# Antibody variants against a Rhodanobacteraceae phosphatase-like domain

The target is a beta-lactamase hydrolase-like protein phosphatase-like domain-containing protein from Rhodanobacteraceae.

Target sequence: MNAYLPHQCCPENRLFCGGQPDEAQLADFAAAHPGGCVINLRPASETGDWDEAAVAKRLGLAYASVPVAGPQDLTQANAAAFARALEAHRGSPMLIHCATGQRVGALLALKAAWVDGCGTADALVAGRSGGLTALEPQVLDLLSRR

Starting heavy and light variable domains, each numbered sequentially: VH: QVQLQESGPGLVKPSETLSLTCTVSGGSISSRDYYWGWIRQPPGKGLEWIGSISYSGIKYYNPSLKSRVTISVDTSKNQFSLKMNSMTAADTAVYYCARVLRPTRRGGRSYTLNAFDYWGQGTLVTVSS VL: QSALTQPPSVSGAPGQRVAISCTGSSAIIQGNGGVHWYQQLPRTAPKLLIYGNSNRPSGVPDRFSGSQSGTSASLVITGLQPEDEADYFCQSIDAWSNDLVFGTGTKVTVL

The two are predicted to dock like this:
């Protein structure tokens, strides 16, 4: 399987989760997955001059943003926004990323628990399938507040 | 074997802008296998990452320095550069350029290591005050 | 705080084993890419010694080894040699800030 993202995980077919891609990796994804979508969790303030939306547009990829800047953004509102972005592109190949992939795993877990209604164990499995490691203790703390 | 060499002024006045250039030889700055970074070390103190840049212009900055720092790449000269505004005495340090290990696409896996495998010799920058 | 903490110094006689710890939050220690280690000899640039928790670059003797567990990483030097007297720094990435964080540094003294 081609790797389009640093630290890539594939929790399900045509769903790619990981860290920040470069332009060549985005081009590889676009070529292999026409009609694909990029969901970027990095706030604009984090990426400097890199205009990923413009790169995605030039490559024919759909593009969505669900910014998560810090632990204060691990919220029910952002889990819901993430769920809406996923639903908006259901059936399309998806490339979901942040800087290192950890925030993607965190939101997958929080969506599973807070949007899909999964128990904590299943939510953590969902997060880990998307690459959750370093941020798992913070996710577990949030989920234990039920 | 790749070599990196810093160049620029050794003395900068307070409030002015530091401008340093790193020349890469024995390898291509355009390689997808690497990013290029700047690190500094105040005399007798530890190491502080300033920022990194890819051949395609993706930039990563130390959050505490981000407002004052610009990193750029010039592929035609095989160089990358650092500009740091509003210098103070606290910015006196040895400045290093270094190569950043970036993931390769081997066996369907890609990794970002963010390790610095080759370093320049360093250049001391003194902010006169 | 995204700091990586190391002991300020460790010492050992030639031939002994020394270990250097590097501790921090899970967001730094358990981050993708792993923990890296650098050796800095006096008045020289740092040299990559260990990357990705436990991998040695070509040319680094096998008496240097690294590991990571929990919120701690460790560099171990076996068969300590006089030329190992240097400063050692760990480094990783903070999963929140994306800062590439260096540890506080450890001076190894060979007795």
């Amino acid at each position: 399987m081609n790797a389009y993202l640093p630290h890539q995980c594939c929790p399900e077919n045509r769903l790619f989760c990981g860290g920040q891609p470069d332009e060549a990796q985005l081009a590889d994804f676009a070529a292999a997955h026409p009609g694909g979508c990029v969901i970027n969790l990095r706030p604009a303030s984090e990426t400097g001059d890199w205009d990923e939306a413009a790169v995605a547009k030039r490559l024919g990829l759909a593009y969505a943003s669900v910014p998560v800047a810090g632990p204060q953004d691990l919220t029910q509102a952002n889990a819901a926004a993430f769920a809406r972005a996923l639903e908006a592109h259901r059936g399309s190949p998806m490339l979901i990323h942040c800087a290192t992939g950890q925030r993607v795993g965190a939101l997958l877990a929080l969506k599973a628990a807070w949007v899909d209604g999964c128990g904590t164990a299943d939510a953590l499995v969902a997060g880990r399938s998307g690459g959750l490691t370093a941020l798992e203790p913070q996710v577990l703390d949030l989920l234990s507040r039920r | 074997q790749v070599q990196l060499q810093e160049s620029g002024p050794g003395l900068v006045k307070p409030s002015e802008t530091l401008s340093l250039t790193c020349t890469v030889s024995g390898g291509s700055i355009s390689s997808r296998d690497y990013y290029w970074g700047w690190i500094r070390q105040p005399p007798g103190k530890g190491l502080e990452w300033i920022g990194s840049i890819s051949y395609s212009g993706i930039k990563y900055y130390n959050p505490s320095l981000k407002s004052r720092v610009t990193i750029s790449v010039d592929t035609s000269k095989n160089q990358f550069s650092l500009k740091m505004n509003s210098m103070t005495a606290a910015d006196t340090a040895v400045y290093y350029c270094a190569r950043v290990l970036r993931p390769t696409r081997r066996g369907g896996r890609s990794y970002t290591l963010n390790a610095f495998d080759y370093w320049g010799q360093g250049t001391l920058v003194t902010v006169s005050s | 705080q995204s700091a990586l903490t190391q002991p300020p110094s460790v010492s050992g006689a030639p031939g002994q084993r020394v270990a250097i710890s590097c501790t921090g939050s899970s967001a730094i220690i358990q981050g993708n890419g792993g923990v890296h280690w650098y050796q800095q000899l006096p008045r020289t640039a740092p040299k990559l010694l260990i990357y990705g928790n436990s991998n040695r670059p070509s040319g680094v003797p096998d008496r240097f080894s690294g590991s990571q567990s929990g919120t701690s990483a460790s560099l171990v030097i076996t068969g300590l040699q006089p030329e190992d007297e240097a400063d050692y720094f760990c480094q990783s990435i903070d999963a929140w800030s994306n800062d590439l964080v260096f540890g506080t540094g450890t001076k190894v003294t060979v007795l």

All structures and outcomes here are computed predictions, and none has been confirmed by experiment.

## CDR-H3 and the target's N-terminal loop

With heavy Ser110Leu, predicted affinity increases over the starting design. The serine forms a backbone-to-backbone hydrogen bond with target His7. Leucine keeps it and adds contact with target Leu5 and Pro6, so nonpolar burial probably explains the gain. Elsewhere, heavy Tyr55 gains a hydrogen bond to target Asp22, while heavy Thr112 loses its packing against target His7. This variant becomes the incumbent.

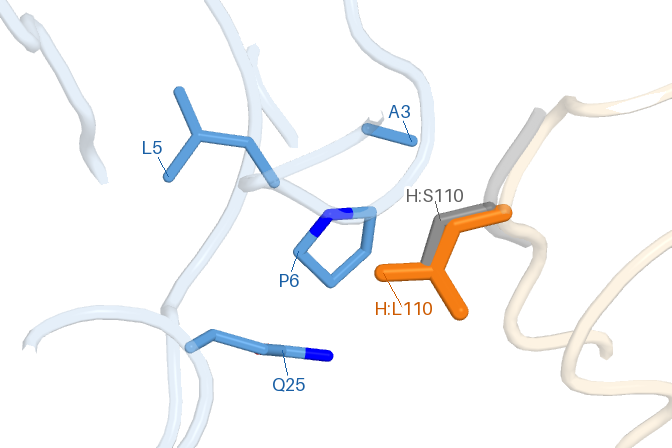
Heavy Ser110Leu beside target Leu5 and Pro6, with the old side chain gray, the new one orange and target residues blue. The close-ups each come from a single predicted structure, whose polar contacts are dashed; some don't hold up in repeat predictions, and the text doesn't count them.

## CDR-H2 and the light-chain loops

Heavy Ile58Arg with heavy Lys59Thr is predicted to weaken binding greatly. In the incumbent, Ile58 rests against target Asp22 and Trp50, and Lys59 forms a salt bridge with target Asp49. Threonine cannot supply that charge, but the variant has no reliable placement on the target, leaving the cause uncertain.

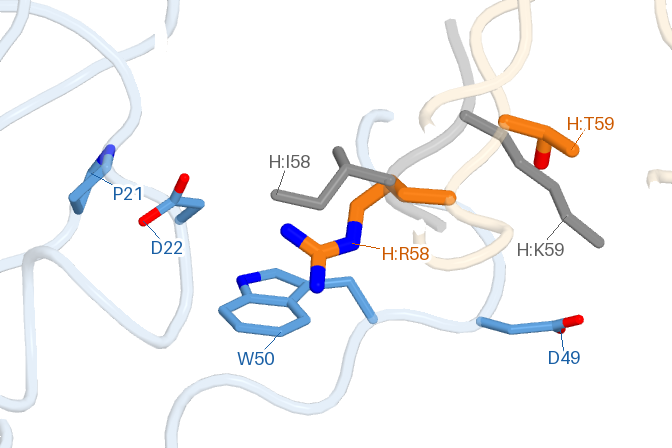
Heavy Ile58Arg and Lys59Thr with target Asp22, Asp49 and Trp50.

Combining heavy Tyr60Leu and light Ile93Arg gives a large predicted loss. Tyr60 only grazes target Gln20 and Arg42, whereas Ile93 lies against target Thr100. A long, charged arginine may fit poorly there, though the replacements cannot be separated and the modelled complex is unreliable.

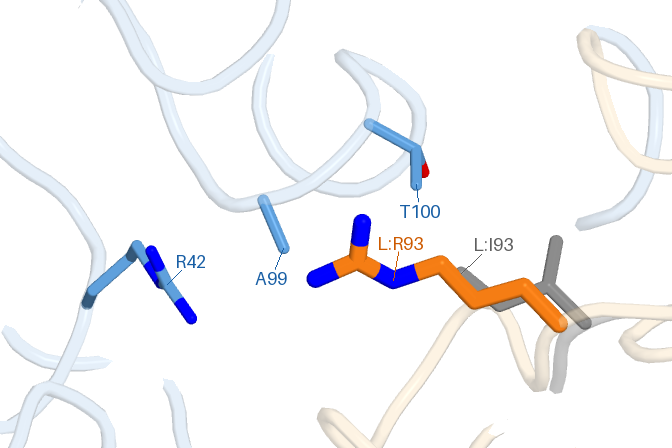
Light Ile93Arg with target Arg42, Ala99 and Thr100.

For heavy Ser56Ile plus light Ala95Lys, the modelled interaction gets much weaker. Ser56 sits at the edge of target Asp22, and Ala95 nestles against target Gln102 and Leu135. Both replacements add bulk, so crowding is plausible, but no dependable arrangement emerges to show it.

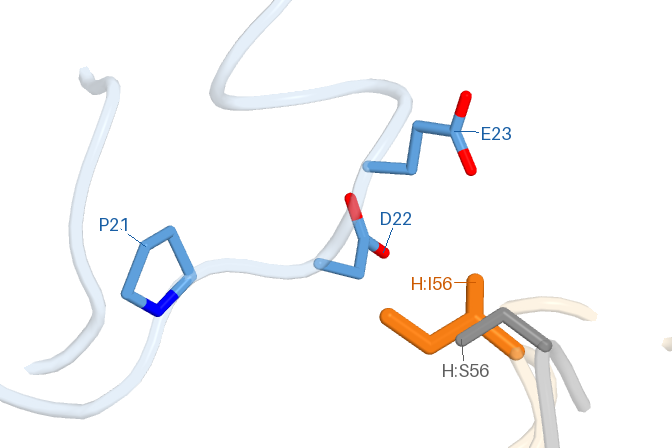
Heavy Ser56Ile, overlaid on the earlier design's pose, near target Pro21, Asp22 and Glu23.

Light Ser26Asp alone sharply reduces predicted binding. The serine hydrogen-bonds to the backbone of target Ala134 and touches target Pro137. The variant cannot be placed with confidence. If the serine donates its bond to a carbonyl oxygen, a negatively charged aspartate would be a poor substitute.

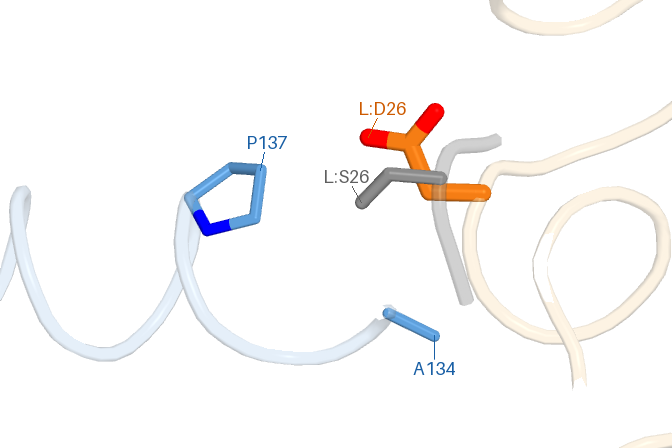
Light Ser26Asp with target Ala134 and Pro137.

When heavy Ile58Arg is made by itself, predicted affinity decreases. Arginine keeps the contact with target Trp50 and trades target Asp22 for Gln20, but it approaches target Arg42, suggesting charge repulsion. Light Ala95 also loses contact with target Leu135. The drop is smaller than with the earlier pair, so heavy Lys59Thr probably added to that loss.

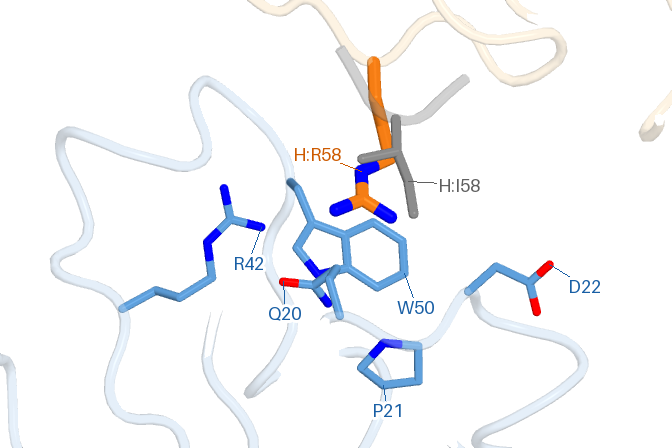
Heavy Ile58Arg among target Gln20, Asp22, Arg42 and Trp50.

## CDR-H3, CDR-L3 and their neighbours

Heavy Thr104Ile with heavy Thr112Ser leaves predicted binding essentially unchanged. Neither residue at 104 makes lasting contact with the target. At 112, the hydrogen bond to target His7 comes from the backbone, which probably explains why serine serves equally well. The incumbent stays.

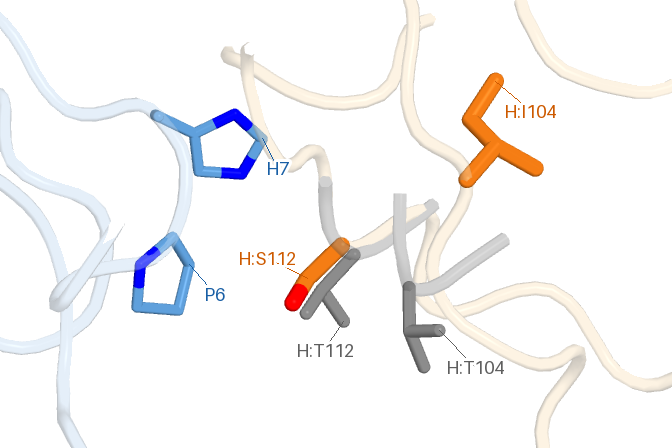
Heavy Thr112Ser and Thr104Ile, shown with target Pro6 and His7.

A large predicted loss follows light Trp96Phe. The tryptophan spreads across target Gly70, Pro71, Leu74, Arg103 and Leu135, and with phenylalanine the complex is no longer reliably modelled. Aromatic character alone appears insufficient: this patch probably needs the larger indole ring, which can also donate a hydrogen bond.

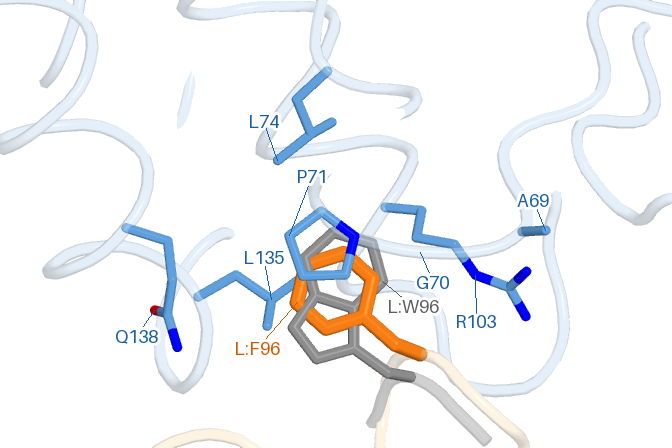
Light Trp96Phe among target Gly70, Pro71, Leu74, Arg103, Leu135 and Gln138.

Light Asn32Pro is predicted to weaken binding. Asparagine contacts target His7 and hydrogen-bonds to the backbone of target Thr100, while proline touches both but cannot donate that bond. Light Ser26 also loses contact with target Pro137, although heavy Thr112 regains packing against target His7. In this background, the new contacts seem not to offset the lost ones.

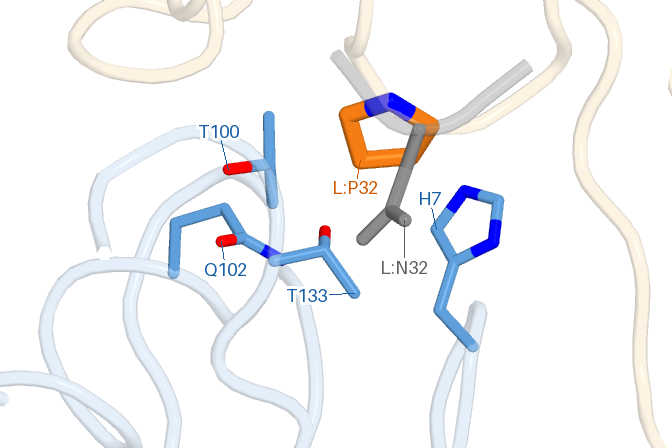
Light Asn32Pro with target His7, Thr100 and Gln102.

Heavy Ile58Thr together with light Asn98Leu improves predicted binding. Thr58 only brushes target Thr47 and Trp50, making less contact than isoleucine did. Leu98 gives up asparagine's hydrogen bond to target Glu46 and instead lies against that residue and target Ala99. Light Gln30 also gains a hydrogen bond through its backbone to target Thr133. Better light-chain packing is a plausible explanation, but neither replacement is isolated. Both join heavy Leu110 in the new incumbent.

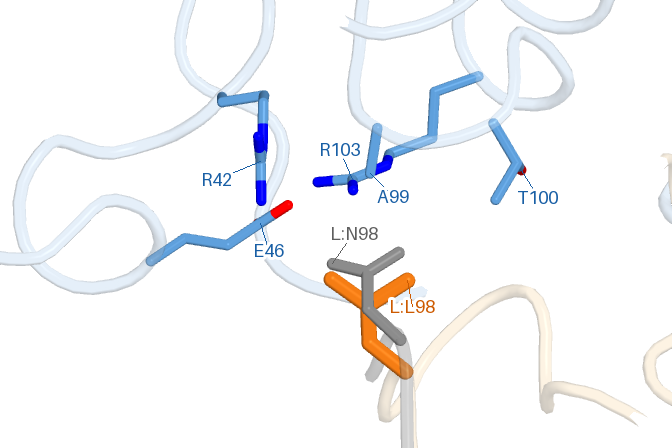
Light Asn98Leu with target Glu46, Ala99 and Thr100.

With heavy Tyr111Ser and light Ala95Leu, predicted affinity decreases steeply, and no trustworthy complex results. Serine removes a ring that rests against target His7, while leucine enlarges the side chain beside target Gln102 and Leu135. Either could be responsible. Both variants that enlarge light Ala95 lose heavily, which suggests limited room, although each carries another replacement.

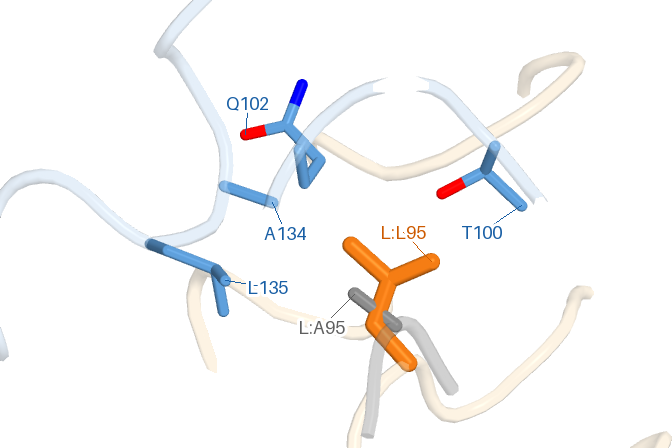
Light Ala95Leu, overlaid on the earlier design's pose, near target Gln102 and Leu135.

## CDR-L1 between target His7 and Ala134

The modelled interaction gets far weaker with light Ala27Asp and light Asn32Leu. Ala27 lightly touches target Ala134 and Leu135, a nonpolar setting that may disfavor a charge. Leu32 cannot reproduce asparagine's side-chain hydrogen bonding to the target Thr100 backbone. The variant's position is too uncertain to tell which matters more.

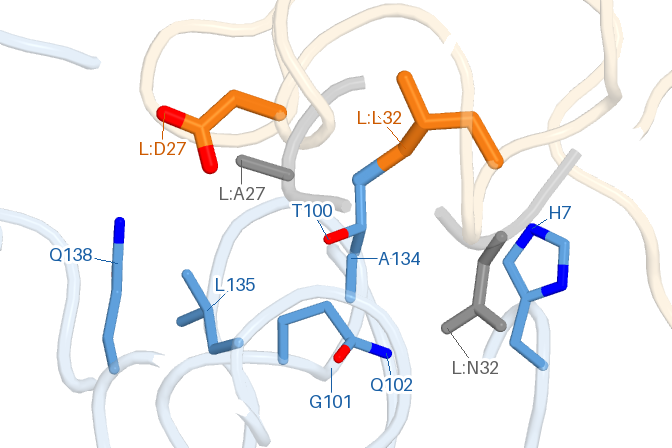
Light Asn32Leu and Ala27Asp with target His7, Thr100, Ala134 and Leu135.

Predicted binding holds about level for heavy Thr58Ala plus light Asn32Ser. Alanine loses threonine's marginal contacts. Ser32 keeps the contact with target His7 and the bond to the target Thr100 backbone, while adding packing against Thr100 and a hydrogen bond to target Gln102. These additions bring no net gain in this pair, and the incumbent remains.

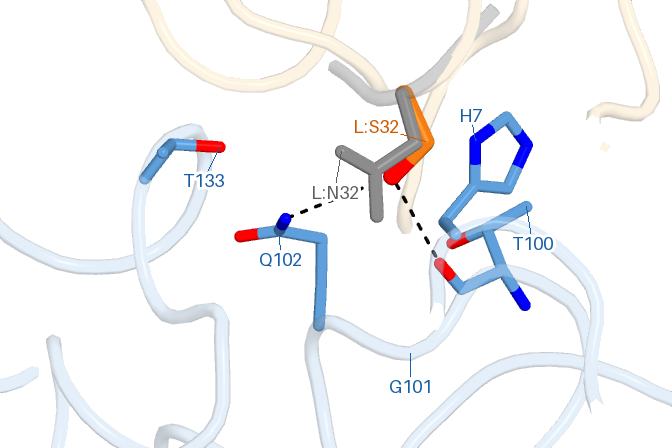
Light Asn32Ser with target His7, Thr100 and Gln102.

Pairing light Ser26Gly with light Asn32Ser gives a predicted loss. Ser32 makes the same contacts as in the previous variant. Gly26, however, loses the hydrogen bond to target Ala134 and the contact with target Pro137, and only skims Ala134. The missing serine at 26 is the likelier cause, consistent with the result for light Ser26Asp.

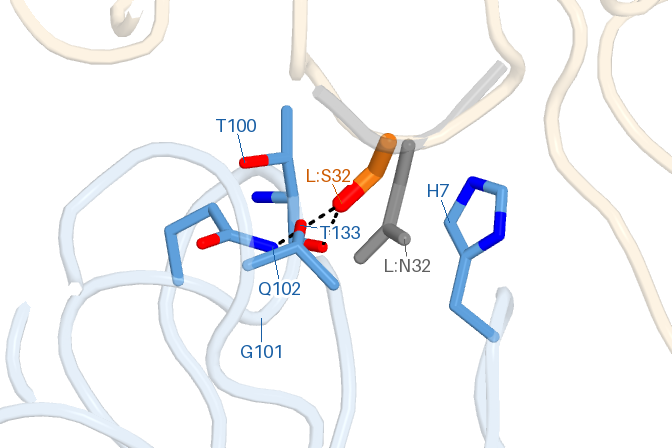
Light Asn32Ser beside target His7, Thr100, Gly101 and Gln102.

Heavy Thr112Asn with light Asn32Pro is predicted to strengthen binding. Like threonine, Asn112 touches target Pro6 and hydrogen-bonds through its backbone to target His7. Pro32 again gives up the bond to target Thr100, but now lies against target His7 and Gln102. Light Gln30 gains a backbone-to-backbone hydrogen bond with target Ala134. Proline was unfavorable earlier, so its effect may depend on Asn112 or on the intervening replacements, perhaps through a shift in CDR-L1. The contacts do not settle this. Both replacements are carried forward.

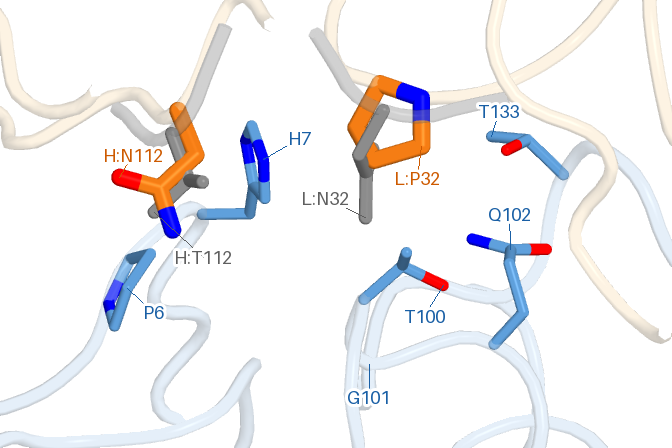
Light Asn32Pro and heavy Thr112Asn with target Pro6, His7, Thr100 and Gln102.

## The whole interface

The best design carries heavy Ile58Thr, Ser110Leu and Thr112Asn with light Asn32Pro and Asn98Leu. Its predicted binding is greatly improved over the start, and its interface is modelled with confidence.

Final sequences: VH: QVQLQESGPGLVKPSETLSLTCTVSGGSISSRDYYWGWIRQPPGKGLEWIGSISYSGTKYYNPSLKSRVTISVDTSKNQFSLKMNSMTAADTAVYYCARVLRPTRRGGRLYNLNAFDYWGQGTLVTVSS VL: QSALTQPPSVSGAPGQRVAISCTGSSAIIQGPGGVHWYQQLPRTAPKLLIYGNSNRPSGVPDRFSGSQSGTSASLVITGLQPEDEADYFCQSIDAWSLDLVFGTGTKVTVL

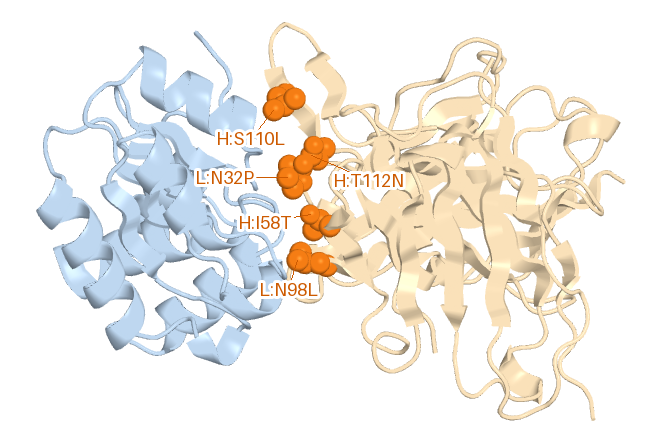
The final complex, with the target pale blue, the antibody pale orange and side chains that differ from the start as orange spheres.

The predictions favor tryptophan at light 96, covering the target patch around Pro71, Leu74 and Leu135 and hydrogen-bonding to target Gln138. They also favor serine at light 26, bonded to the backbone of target Ala134. Along target Pro6 and His7, the preferred arrangement is a nonpolar leucine at heavy 110, with backbone hydrogen bonds from heavy 110 and 112.

Evidence from paired replacements is less direct. It supports small residues at light 27 and 95, nonpolar ones at light 93 and 98, tyrosine at heavy 111 and lysine at heavy 59. Heavy 58 appears to accept small neutral side chains, and proline at light 32 is favored only in the final combination.

The predictions argue against shrinking light Trp96, placing an acid at light 26 or putting arginine at heavy 58, near target Arg42. More tentatively, they disfavor added bulk or charge at light 27, 93 and 95.